# Side-chain changes in a minibinder against a Polynucleobacter CBS domain protein

An arginine on a target loop marked one edge of this site. Beside it lay a second loop arginine and a stretch of helical surface rich in methionine, valine and leucine. The target was a CBS domain-containing protein from an unclassified Polynucleobacter, possibly just one domain of it, and the binder was an 81-residue miniprotein.

Target sequence: MSTVQECLDQKPKRIISVSSTDSVFKALELMKSNRVRAILVIDEEQLVGIVSQGDCAIRAYLRGLNINTTPVTDIMTKEPLTVKPSDSMDHCMAIISSRGIRHIPVVDRNQVIGIVSVGDVVKETMSQLSQNASFLETFIKGHSG

Starting binder: SPSIEGLSLETQAFILQKLRAIIKAFRNGDLEEAERHVREAFRRLKGDPAALRFFIFQFKFIALEFDRSDFYPDVMRRLLQ

All structures were modelled, and every statement about binding is a prediction drawn from those models, not a measurement.

At the start, the binder's helix 1 lay along target M126, L129, S130 and N132 to L136. Its helix 3 ran from target L129 across T125, V122, V118 and M93 toward the arginines, R37 and R102, which met binder E65 and D67.

## L64→M

Binder L64, near the end of helix 3, rested against target R102 and V118, with a backbone hydrogen bond to R102. Methionine ranked better, and this candidate became the best design so far. M64 kept the backbone bond and V118 but leaned on target I96 instead of R102. Its longer, unbranched side chain probably reached nonpolar surface that leucine could not.

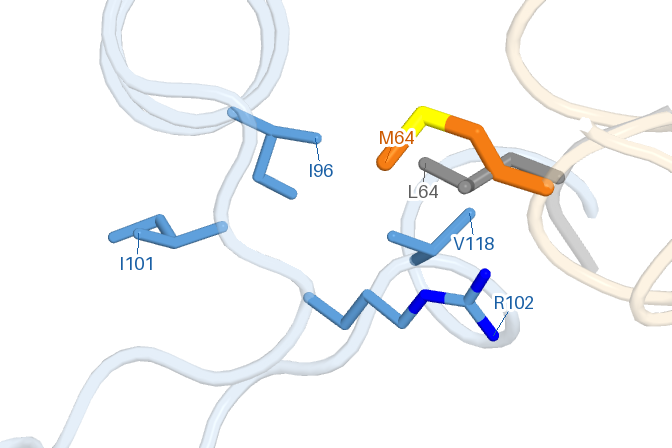
L64→M near target I96, I101, R102 and V118, with the old side chain gray, the new one orange and target residues blue. Only one of the repeated predictions is pictured each time, with dashes for its possible hydrogen bonds; a bond that most other predictions lack is treated as absent in the text.

## E65→H

Binder E65 lay against target G119, hydrogen-bonded to that residue's backbone, and made a backbone hydrogen bond to R37. The histidine candidate was predicted to bind more weakly and was dropped. H65 stayed on G119 and added a hydrogen bond to R37, but lost the bond to the G119 backbone. In this setting, that exchange and the loss of a negative charge near arginine may have been a poor trade.

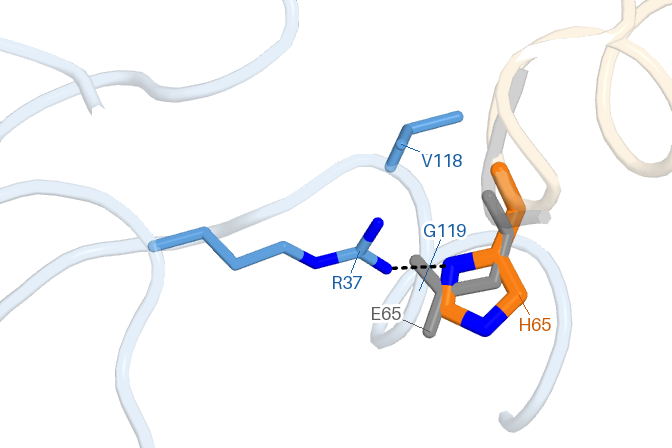
E65→H beside target R37, V118 and G119.

## F57→E + E65→D

In helix 3, binder F57 touched target S97, while E65 engaged R37 and G119. The pair was strongly disfavored by the calculation, which could not place the binder reliably. Glutamate put a charge where a ring had covered the target helix, and aspartate shortened the reach toward G119. Either could have been responsible.

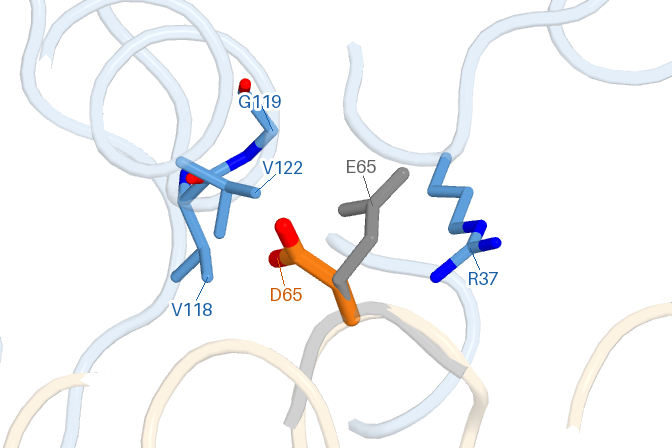
E65→D overlaid on the earlier design's pose, with target R37, V118, G119 and V122.

## E65→R + D67→S

Binder E65 sat by target R37 and G119, and D67, in the loop after helix 3, formed salt bridges with R37 and R102. This candidate ranked far worse and gave no dependable binding arrangement. Removing both acids while adding a positive charge beside the target's arginines plausibly turned attraction into repulsion, though the share of each change was unknown.

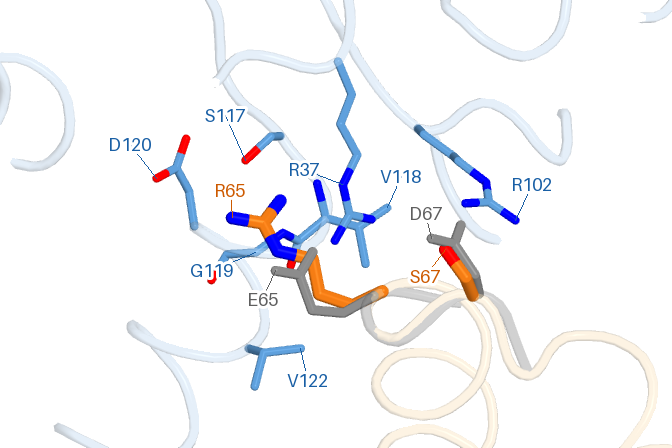
E65→R + D67→S overlaid on the earlier design's pose, near target R37, R102 and S117 to D120.

## Q58→W

Binder Q58, midway along helix 3, lay against target T125 and hydrogen-bonded to it. Tryptophan was predicted to bind far worse, and the model did not settle on a trustworthy complex. The large, rigid ring probably neither fitted this central position nor reproduced the amide's hydrogen bond.

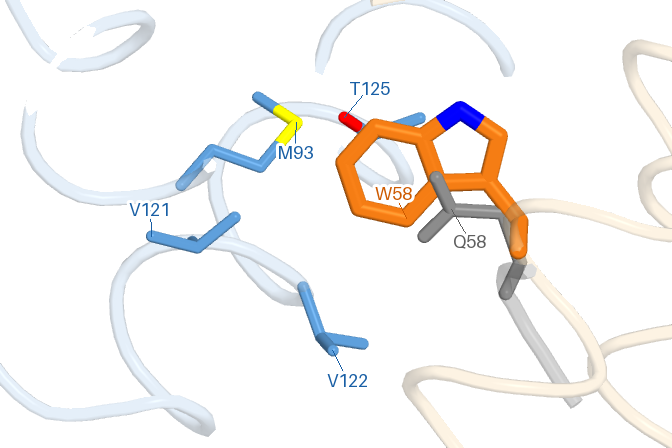
Q58→W among target M93, V121, V122 and T125.

## K46→R + M64→L

Binder K46, in helix 2, had no consistent contact with the target, whereas M64 touched I96 and V118. The combination was computed to be unfavorable. R46 also stayed clear of the target, and L64 returned to R102 and V118, giving up I96. Since leucine had already ranked below methionine on its own, the reversion was the likelier cause.

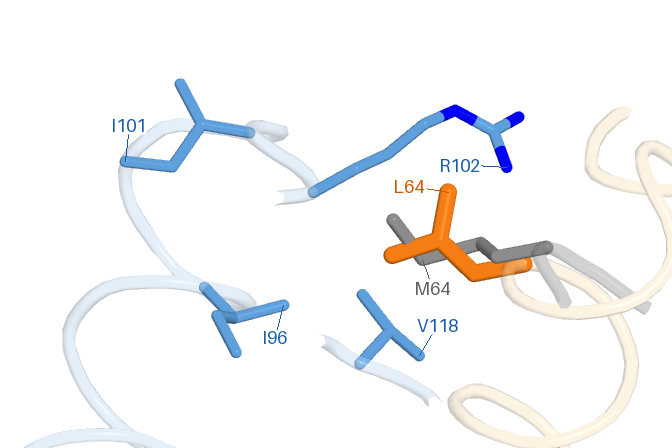
M64→L near target I96, I101, R102 and V118.

## M64→T

Binder M64 spanned target I96 and V118 and held the backbone bond to R102. With threonine, the candidate was predicted to bind much more weakly, and its position on the target was uncertain. Short, polar and branched next to the backbone, threonine probably could not cover this patch, and it is also a poorer helix former.

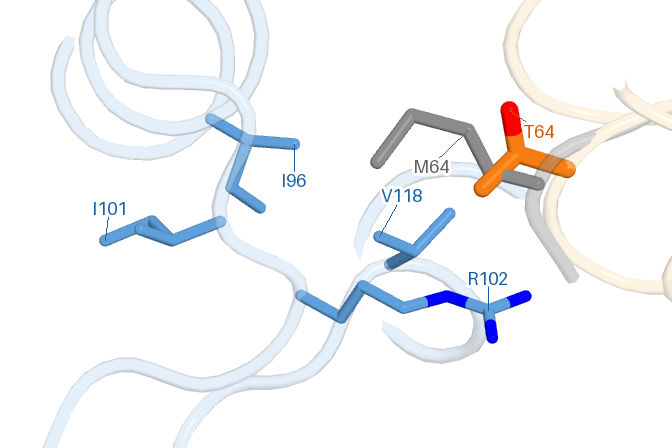
M64→T beside target I96, I101, R102 and V118.

## F61→L

The ring of binder F61, in helix 3, sat among target M93, I96, S97 and V121. Leucine was favored by the calculation and was carried forward alongside M64. L61 touched M93 and V118, while M64 no longer reached V118. Although it met less of the target, the smaller side chain may have fitted more comfortably between the target's helices.

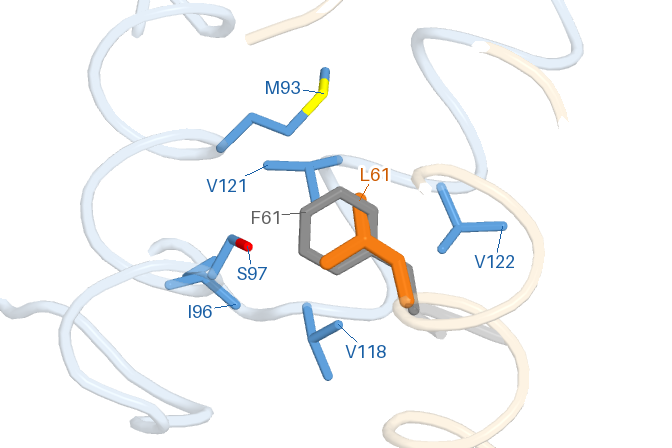
F61→L among target M93, I96, S97, V118, V121 and V122.

## I4→M + E65→H

Binder I4, in the N-terminal loop, touched target Q128 and L129. E65 now formed a salt bridge with R37 in addition to its earlier contacts. The candidate ranked about level with the best design so far and was not kept.

M4 had the same partners as isoleucine. H65 retained the backbone bond to R37 and lay on V118 and G119, but the bond to the G119 backbone disappeared, as did the R37 salt bridges from positions 65 and 67. The added contact with V118 may have offset those losses, but the separate effects of the changes were unresolved.

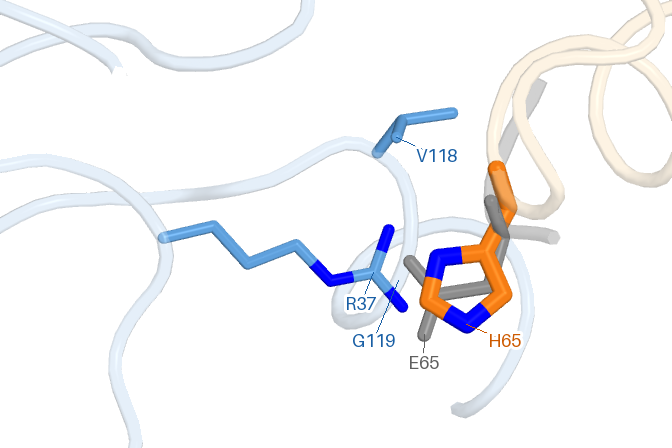
E65→H near target R37, V118 and G119.

## L61→E

Binder L61 rested on target M93 and V118. Glutamate was computed to be highly unfavorable, leaving no credible docked structure. Both phenylalanine and leucine had been accommodated here, so the likely problem was burying a charge against nonpolar side chains.

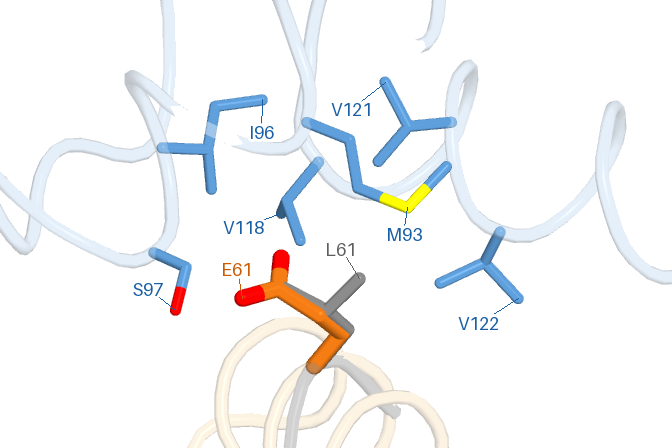
L61→E overlaid on the earlier design's pose, among target M93, I96, S97, V118, V121 and V122.

## A13→L

Binder A13, in helix 1, made no lasting contact with the target. The leucine candidate ranked far worse. L13 did reach target L136, but binder L16 lost its contact with M126. The extra bulk may have nudged helix 1 out of position, costing more than the new contact gave.

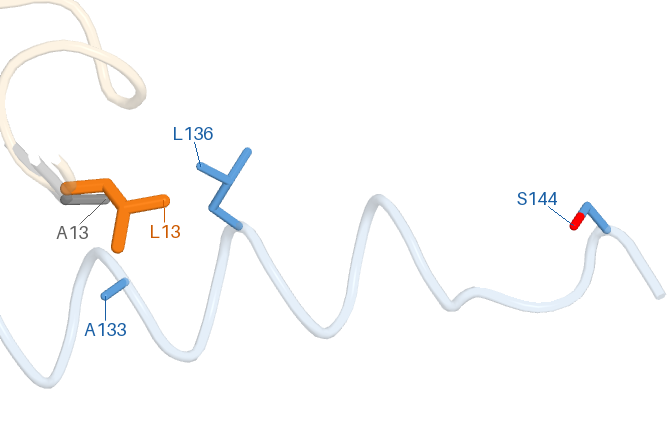
A13→L near target A133, L136 and S144.

## E10→I + M64→L

Binder E10, in helix 1, only grazed target L136. M64 by now lay against I96 and G100, with its backbone bond to R102. Together, the changes were predicted to bind much worse.

I10 still just brushed L136. L64 kept the backbone bond and touched G100, R102 and V118 but lost I96, while L61 gained S97 and E65 gained V118. The loss of I96 echoed the earlier leucine variants, but the contacts did not explain so large a drop, and I10 may have contributed.

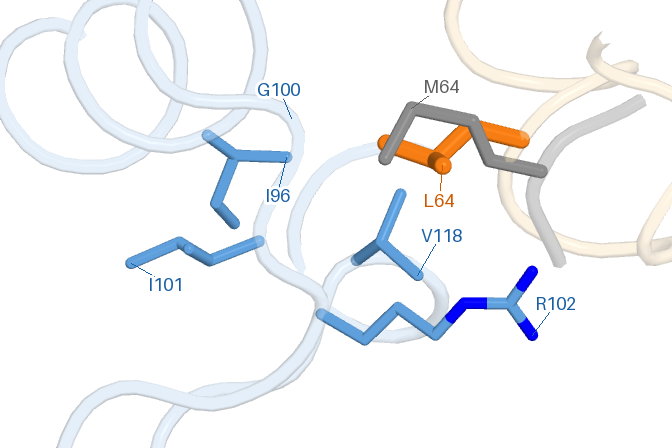
M64→L among target I96, G100, I101, R102 and V118.

## I4→L + F54→H

Binder I4 touched target Q128 and L129, and F54, in helix 3, also lay on L129. The calculation strongly disfavored this candidate. L4 kept only L129, H54 scarcely reached it, and L61 lost V118. A thinner nonpolar cover over L129 was a plausible cause, although neither change was tested alone.

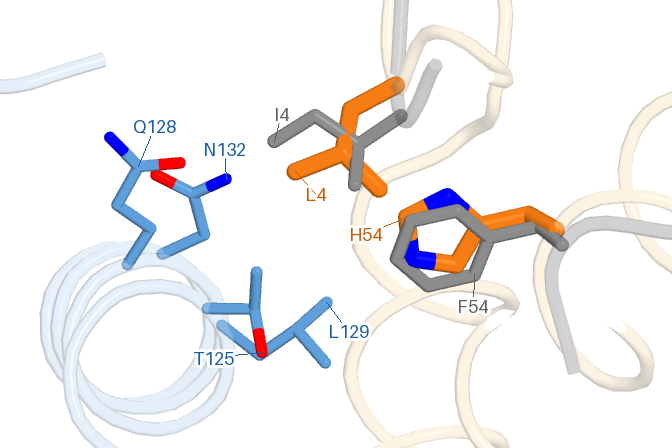
I4→L + F54→H near target T125, Q128, L129 and N132.

## R43→E

Binder R43, in helix 2, had no regular partner on the target. Reversing its charge left predicted binding essentially unchanged, and the change was not adopted. E43 likewise stayed off the interface, which probably explained the lack of effect.

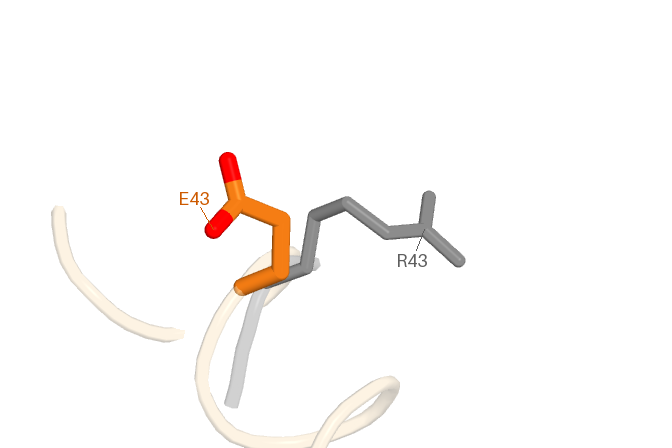
R43→E, with no target residue close enough to draw.

## R27→E + E65→H

Binder R27, in helix 1, made no persistent target contact. E65 had its salt bridge and backbone bond to R37, and both touched and hydrogen-bonded to G119. The pair was predicted to bind more tightly, and both changes entered the best design so far.

E27 remained out of contact. H65 gave up the salt bridge and the bond to the G119 backbone, but lay on V118 and G119 and hydrogen-bonded to R37 while keeping the backbone bond to it. Unlike the earlier histidine candidates, this one combined V118 contact with the extra R37 bond, which may have helped. E27 might also have acted through overall charge, so the gain could be credited only to the pair.

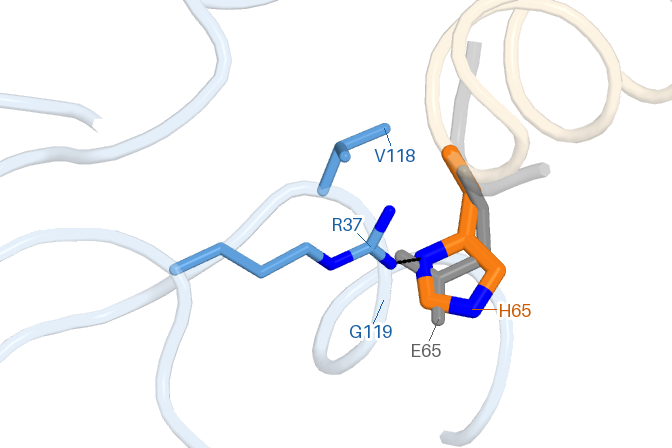
E65→H with target R37, V118 and G119.

## P49→R

Binder P49, at the start of helix 3, did not reliably touch the target. The arginine candidate ranked about the same and was set aside. R49 found no target partner either, consistent with a position outside the interface.

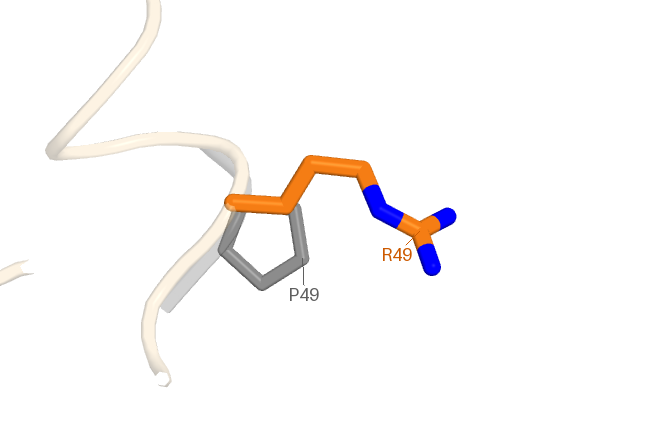
P49→R, with no target residue near enough to be shown.

## R20→K

Binder R20, in helix 1, lay against target M126 and hydrogen-bonded to S130. Lysine made little difference to predicted binding, so arginine stayed. K20 kept M126 but lost the hydrogen bond, suggesting that the nonpolar stem common to both residues mattered more than the bond.

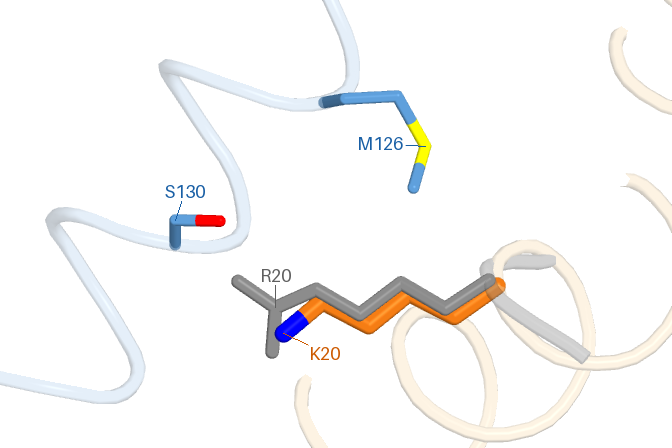
R20→K beside target M126 and S130.

## The resulting design

The best design overall carried R27→E + F61→L + L64→M + E65→H. It ranked far better than the start, and its interface was modelled with confidence.

Final binder: SPSIEGLSLETQAFILQKLRAIIKAFENGDLEEAERHVREAFRRLKGDPAALRFFIFQFKLIAMHFDRSDFYPDVMRRLLQ

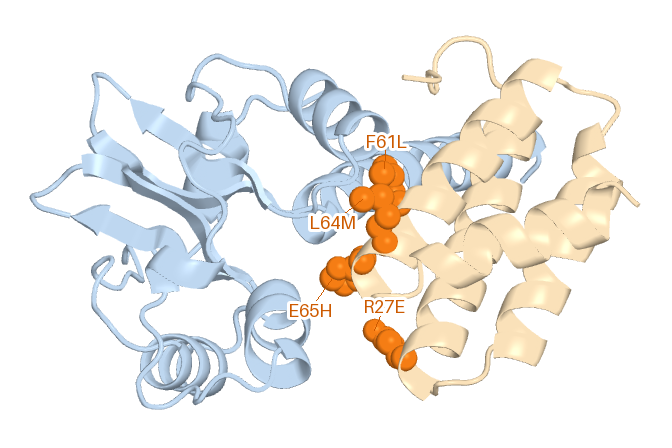
The whole final complex, with the target pale blue, the binder pale orange and side chains that differ from the start as orange spheres.

## What this target wants from a binder

The predictions favored a largely nonpolar face on helix 3: leucine at binder position 61 against target M93 and V118, and methionine at 64 reaching I96. F54, F57 and I62 completed that face, and Q58 supplied a hydrogen bond to T125. On helix 1, L9 covered target F135 and L136, Q12 bonded to N132, and L16, L19, I23 and either arginine or lysine at 20 gathered around M126. Several of these residues were never varied alone, so their roles rested mainly on modelled contacts.

Near target R37 and R102, the favored designs kept the acidic D67. Position 65 took glutamate or histidine, with histidine coming out ahead only in the design that also carried L61 and E27.

The calculations argued against a charge at 61, threonine or leucine at 64, tryptophan at 58 and leucine at 13. They also disfavored paired changes that thinned the cover over target L129, made 57 acidic while shortening 65, or replaced the acids facing the arginines with arginine and serine. Changes at 43 and 49, away from the interface, made little predicted difference.